The starting design was a nanobody modelled against a YCII-related domain-containing protein from Alphaproteobacteria, which it met mainly through CDR3. All structures and effects described here were computed predictions, untested by experiment. Numbering runs sequentially along each chain, without an antibody scheme.

Target: MSVETHYLAVFTSDKTGPKWRAWRAMSEAEQAETARRGVAAVAAWEEAHRDSIVFQGGPLGPTKRIGDDGAVTDMVNLLTVFMVVRADSHEAAARLFENHPHMSIFVCDGVEVMPVLG

Starting binder: EVQLVESGGGLVQPGGSLTLSCAASGFPIKYYLMAWYRQAPGKKRELVAGILNKRYTHYMDSVKGRFTISRDNAKNSVYLQMNSLRAEDTAVYYCATGPKAMVGSFGDEESYHLWGQGTLVTVSS

Here is the predicted structure of the unmutated complex.
């Protein structure tokens, strides 16, 4: 039975890593130009793949964690942007993000793509 | 040339209101995270309000219910409506922007690569 599977894609970014160091080293003008290029590239990627996007998602804000004791705490993780896509296979879903501008232009280090089970 | 220019600051009595405007030029704000920060003398710069889109806004606790952030993509502008002003709202107010893909929260200054020069708001009897 062929079932259309949705995949959660979560980009990660390490603020202590080389992409962030390169970004911080840019002048304001360089950052503005990089942002302009990257925004245009992301928009183009989304248009080219609009039929694969189930939920466009967006940037993730600060993290709260609730443990099994009910305590709510702040934490920091590497998760930055998410979306939900559809694809013919897990590998096909991952390949949608090949050379994605979040990684090739902005500061994401990778994207983790997981089937949504259930 | 890309820039943000704030306007609308001034002297106002406690309990009064002001509307701040931030005009962007050189890029369309549609694809960007927009925020207002403020800095009082001797204090760290702090987030006041942020807006991703009409449905996703954030406010610091002390201004929630009193301030409203909005954006008008057609006019390429962002606004901060400030009501019930208090002396502690006295500060230089800055507009800031960053691409939605640059990660962070509204409160993470590294999310914002472009800042305006600021507009002074003084709340005084």

In the binder's CDR3, Pro99, Ala101 and Met102 gathered around target Phe106, with Met102 also reaching target Trp20, Trp23 and Val107. Binder Asp108 and Glu110 formed salt bridges with target Lys15 and Arg24, respectively. Tyr31 and Tyr32 of CDR1 rested on target Val39.

In step 1, the Y56N/H113T variant's affinity was estimated to be lower than that of the incumbent, the best design so far. Asn56 in CDR2 gained a hydrogen bond to the backbone of target Gly57. In CDR3, His113 had lain against target Trp23, Gln31, Ala32 and Ala35, whereas the shorter threonine reached only Trp23.

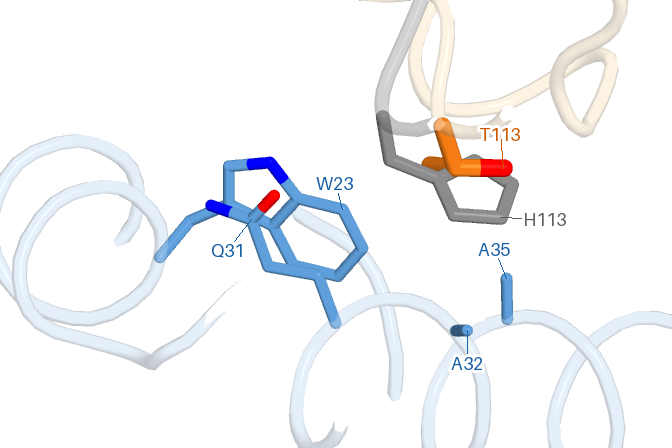
H113T (old side chain gray, new orange) is shown with target Trp23, Gln31, Ala32 and Ala35 (blue). Throughout, dashed lines are the polar contacts of just the one model drawn; the description keeps to bonds found in a majority of the models.

In step 2, L52T/F106M/H113T produced predicted binding about equal to the incumbent's. Thr52 in CDR2 retained leucine's contact with target Pro59, and Met106 in CDR3 newly grazed the adjoining loop. Binder Thr113 again reached only target Trp23. New contacts elsewhere, including a salt bridge from binder Lys100 to target Glu46, may have compensated.

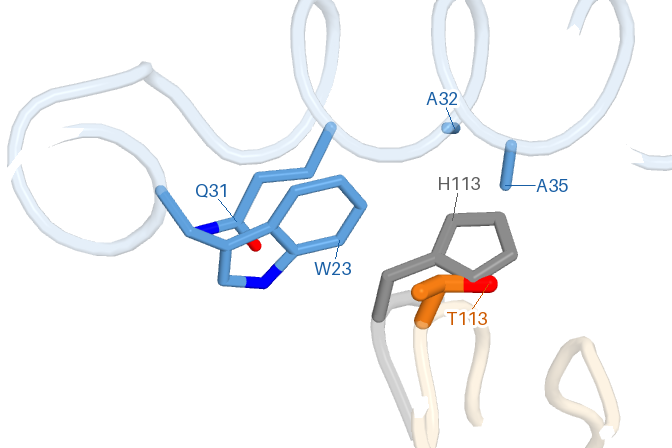
H113T is shown with target Trp23, Gln31, Ala32 and Ala35.

Against the incumbent, A101S/S111D in step 3 was predicted to lose on binding. In CDR3, Ser101 kept alanine's contacts with target His102 and Phe106, and Asp111 added a salt bridge to target Lys15. These contacts did not explain the loss.

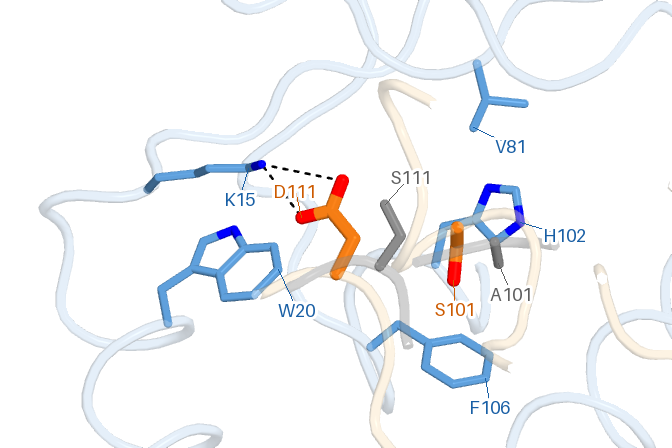
A101S and S111D appear with target Lys15, His102 and Phe106.

Step 4, Y32R/G104L/E110D, was computed to be strongly destabilizing for binding. The variant could not be placed reliably. Possible causes included losing the aromatic ring on target Val39, crowding target Leu60 and Gly61 where a CDR3 glycine had sat, and shortening the acid paired with target Arg24.

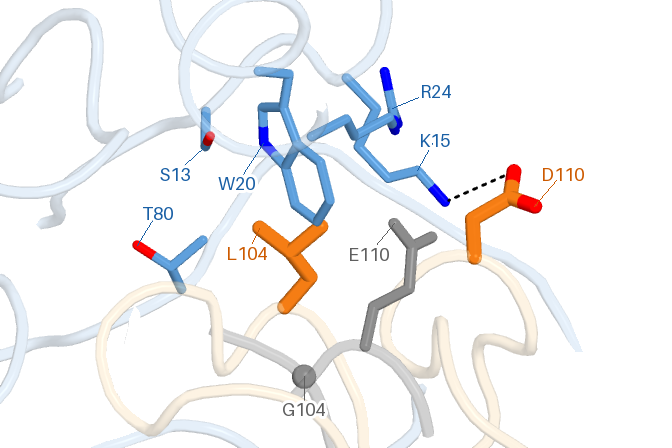
G104L and E110D appear with target Trp20, Arg24 and Thr80.

In step 5, the Y32W/E110A variant's estimated affinity fell far below the incumbent's. No dependable pose emerged. Tryptophan may have been too bulky beside target Val39, and alanine had no charge to offer target Arg24.

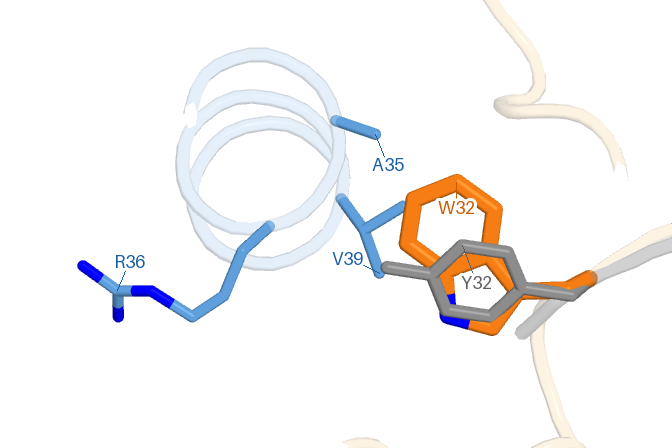
Y32W, laid onto the earlier pose, is shown with target Ala35, Arg36 and Val39.

In step 6, P99L/A101F produced looser predicted binding than the incumbent. Binder Leu99 kept proline's contacts with target Ala35 and Phe106, while binder Phe101 added target Val81 to its partners. The extra hydrophobic contact left the decline unexplained, although proline's rigidity may have helped shape the loop.

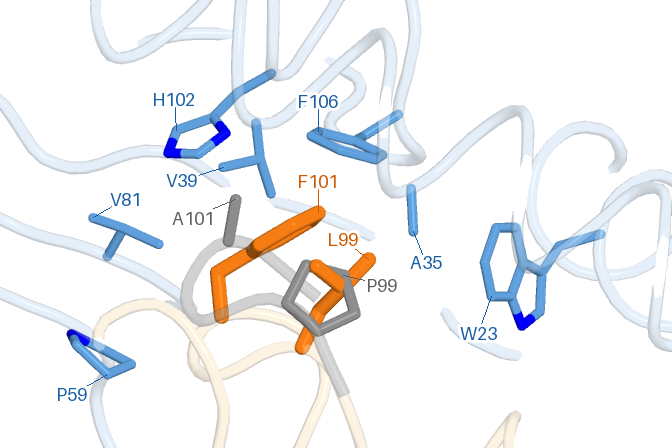
P99L and A101F are shown with target Ala35, Val81, His102 and Phe106.

Against the incumbent, Y31W/Y32V/P99H in step 7 was expected to lose heavily. It replaced both tyrosines on target Val39 and the proline beside target Ala35. Without a trustworthy pose, the structural cause remained unclear.

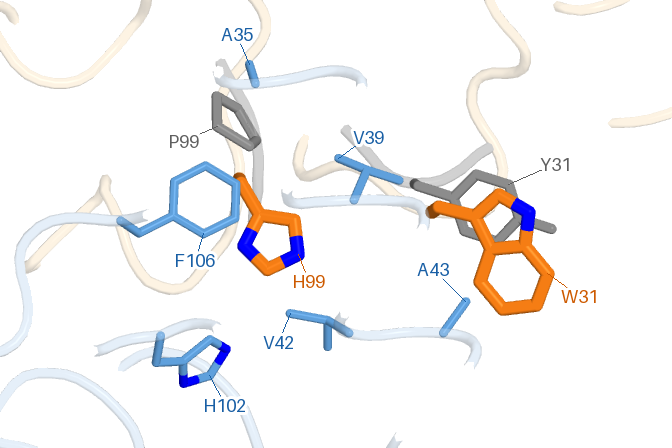
P99H and Y31W appear with target Ala35, Val39 and Phe106.

Step 8, Y31R/H113F, was predicted to destabilize binding. The pose shifted, and binder Arg31 only brushed target Val39 and Ala43. Binder Phe113 kept most of histidine's contacts but lost the polar target Gln31. Gains by binder Lys100 and Glu110 apparently did not make up the difference.

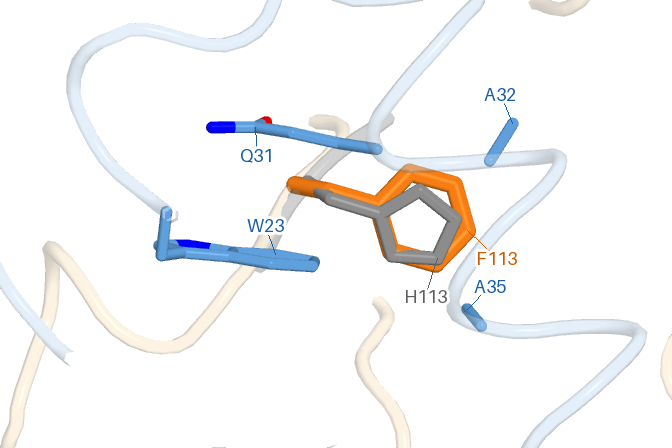
H113F is shown with target Trp23, Gln31, Ala32 and Ala35.

In step 9, the L52F/P99R/D108E variant's affinity was estimated to be lower than the incumbent's. Its placement was uncertain. The changes enlarged side chains that had met target Pro59, Phe106 and Lys15, respectively, so crowding was one possible cause.

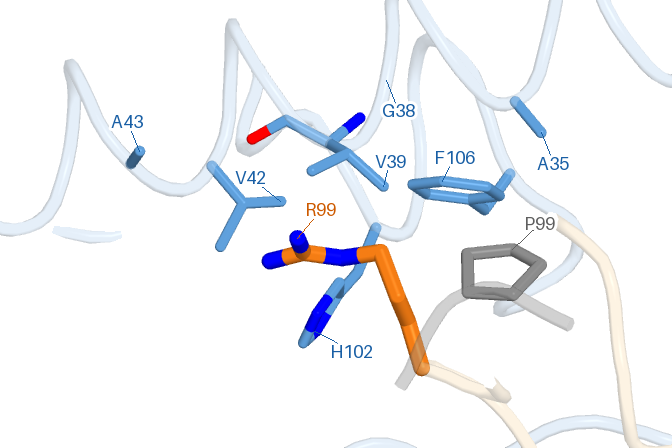
P99R appears with target Ala35, Val39, His102 and Phe106.

In step 10, Y32N/P99T/D108E produced much looser predicted binding than the incumbent. No reliable pose was found. Asparagine and threonine may have been too polar for the patch formed by target Ala35, Val39 and Phe106, though the longer acid could also have contributed.

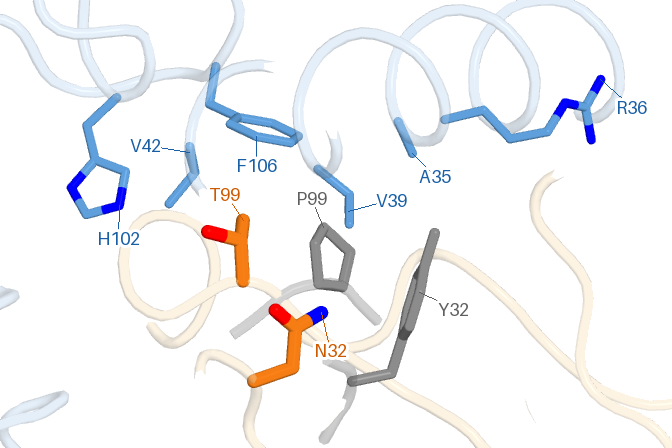
P99T and Y32N are shown with target Ala35, Val39 and Phe106.

Against the incumbent, Y31R/Y56F in step 11 was predicted to win on binding, and both changes were carried forward. Binder Arg31 kept the contact with target Val39, added Ala43 and formed a salt bridge with Glu46, as suits a long side chain with a charged tip. Binder Phe56 grazed target Gly58, while binder Lys100 and Glu110 gained bridges to target Glu46 and Lys15, respectively. Charge pairing plausibly helped, but Y31R had made no such bridge in step 8, so its effect seemed to depend on context.

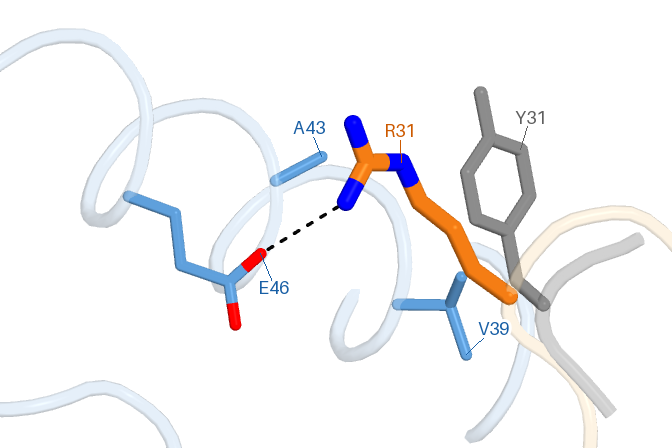
Y31R is shown with target Val39, Ala43 and Glu46.

Step 12, R31S/P99L/K100G, was computed to be strongly destabilizing relative to the new incumbent. In a shifted pose, binder Ser31 hydrogen-bonded to target Gln56, and binder Leu99 traded target Ala35 for His102. Both salt bridges to target Glu46 disappeared, probably contributing to the loss.

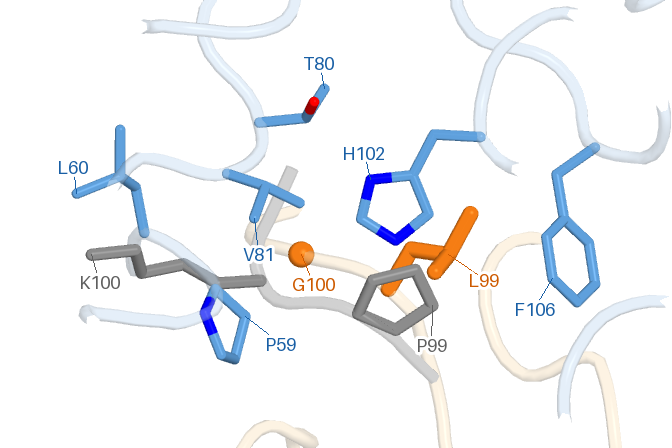
P99L and K100G, with the old binder laid onto the new pose, appear with target Pro59, His102 and Phe106.

In step 13, the E110M/H113N variant's estimated affinity was far lower than the incumbent's. Binder Met110 still touched target Arg24 but, being uncharged, lost the bridges to it and to Lys15. Binder Asn113 gave up target Ala32, and binder Lys100 lost its bridge to target Glu46. Weakened charge pairing was a likely factor.

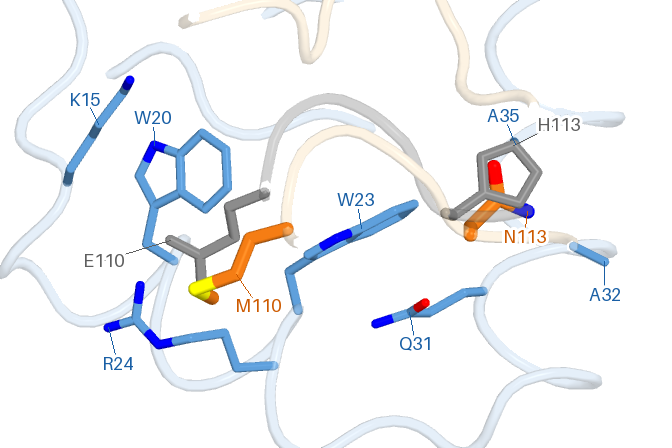
H113N and E110M are shown with target Lys15, Trp23, Arg24 and Ala32.

In step 14, R31Q/K100N/A101N produced looser predicted binding than the incumbent. Binder Gln31 kept only target Val39, binder Asn100 made no lasting contact, and binder Asn101 lost target Phe106. Neutral amides could not replace the salt bridges to target Glu46, which may account for the result.

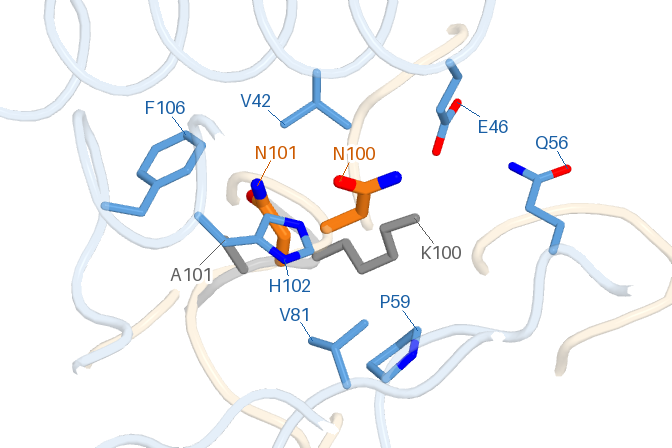
A101N and K100N appear with target Glu46, Pro59, His102 and Phe106.

Against the incumbent, G26F/A101S/H113T in step 15 was expected to win, and all three changes were carried forward. Binder Ser101 hydrogen-bonded to target His102, which it had not done in step 3, and binder Thr113 touched only target Trp23. The pose shifted, bringing framework Val2 onto target Arg36 and Ala40, and CDR1 Phe27 onto target Val39. Binder Arg31 moved to the target's Gln56–Gly58 loop, hydrogen-bonding to the Gly57 backbone. Phe26 in CDR1, like the glycine before it, made no lasting contact, so any contribution was presumably indirect. No single change could be credited.

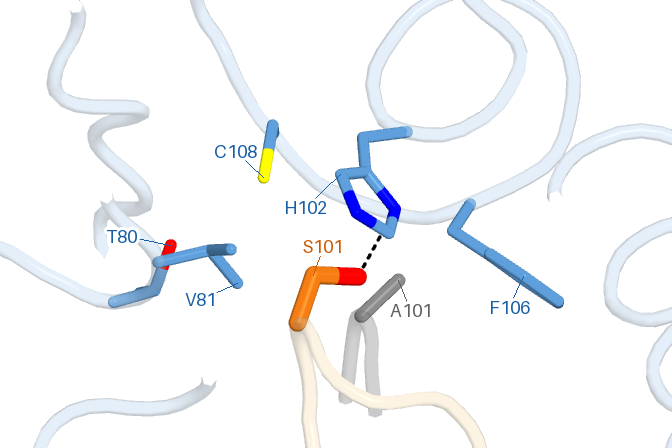
A101S is shown with target Val81, His102 and Phe106.

Step 16, R31T/M102V/T113F, was predicted to destabilize binding greatly. The variant had no dependable pose. The shorter side chains may have failed to reach the target's Gly57 backbone and its Trp20 and Trp23 rings, while phenylalanine added bulk beside target Trp23.

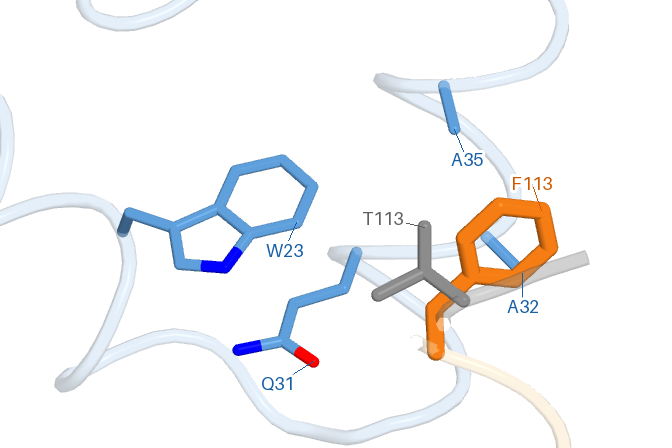
T113F appears with target Trp23, Gln31, Ala32 and Ala35.

In step 17, the F27L/S101T variant's affinity was estimated to be far below the incumbent's. Binder Leu27 met target Arg36 instead of Val39, and binder Thr101 lost the hydrogen bond to target His102 despite retaining a hydroxyl. The pose shifted and binder Arg31 returned to target Glu46, suggesting that this bridge alone was not enough.

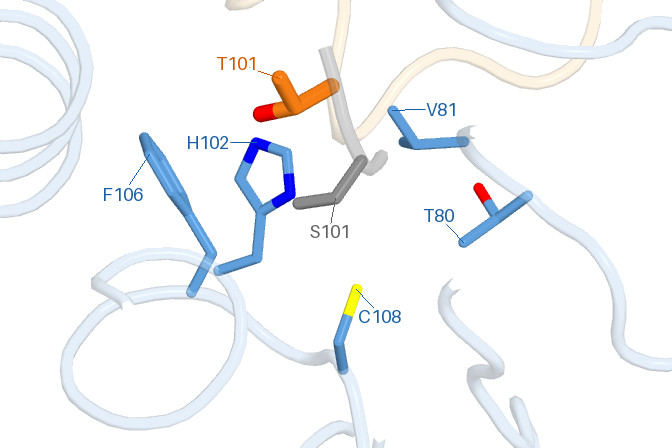
S101T is shown with target Val81, His102 and Phe106.

The best design came from step 15. It carried G26F, Y31R, Y56F, A101S and H113T, and was predicted to bind far better than the start, with a confidently modelled interface.

Final binder: EVQLVESGGGLVQPGGSLTLSCAASFFPIKRYLMAWYRQAPGKKRELVAGILNKRFTHYMDSVKGRFTISRDNAKNSVYLQMNSLRAEDTAVYYCATGPKSMVGSFGDEESYTLWGQGTLVTVSS

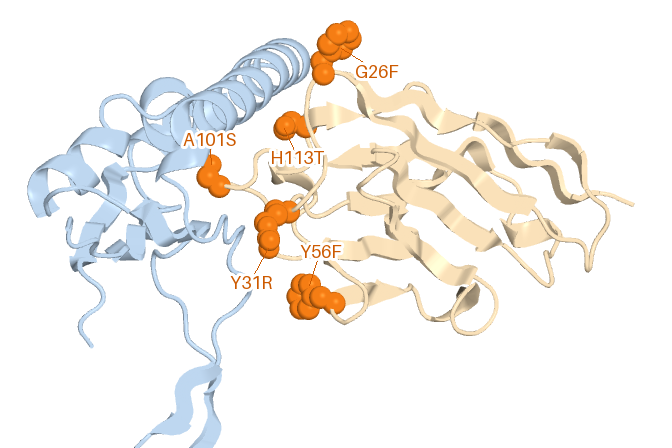
The final complex is shown with the target pale blue, the binder pale orange and the changed side chains as orange spheres.

For this target, the predictions favored a nonpolar core flanked by matched charges. In the core, aromatic binder Phe27 and Tyr32 covered target Val39, compact binder Pro99 met target Ala35 and Phe106, and long, flexible binder Met102 reached target Trp20 and Trp23. Binder Val2 and Leu114 added packing around target Arg36 and Val39. The favored charges were basic binder Lys100 opposite target Glu46, and acidic binder Asp108 and Glu110 opposite target Lys15 and Arg24. Binder Arg31 and Ser101 supplied hydrogen bonds that depended on the pose, and a small threonine sufficed at binder position 113. The predictions argued against replacing binder Tyr32, Pro99, Lys100 or Glu110: every variant that did so fared worse, although none of these changes was tried alone.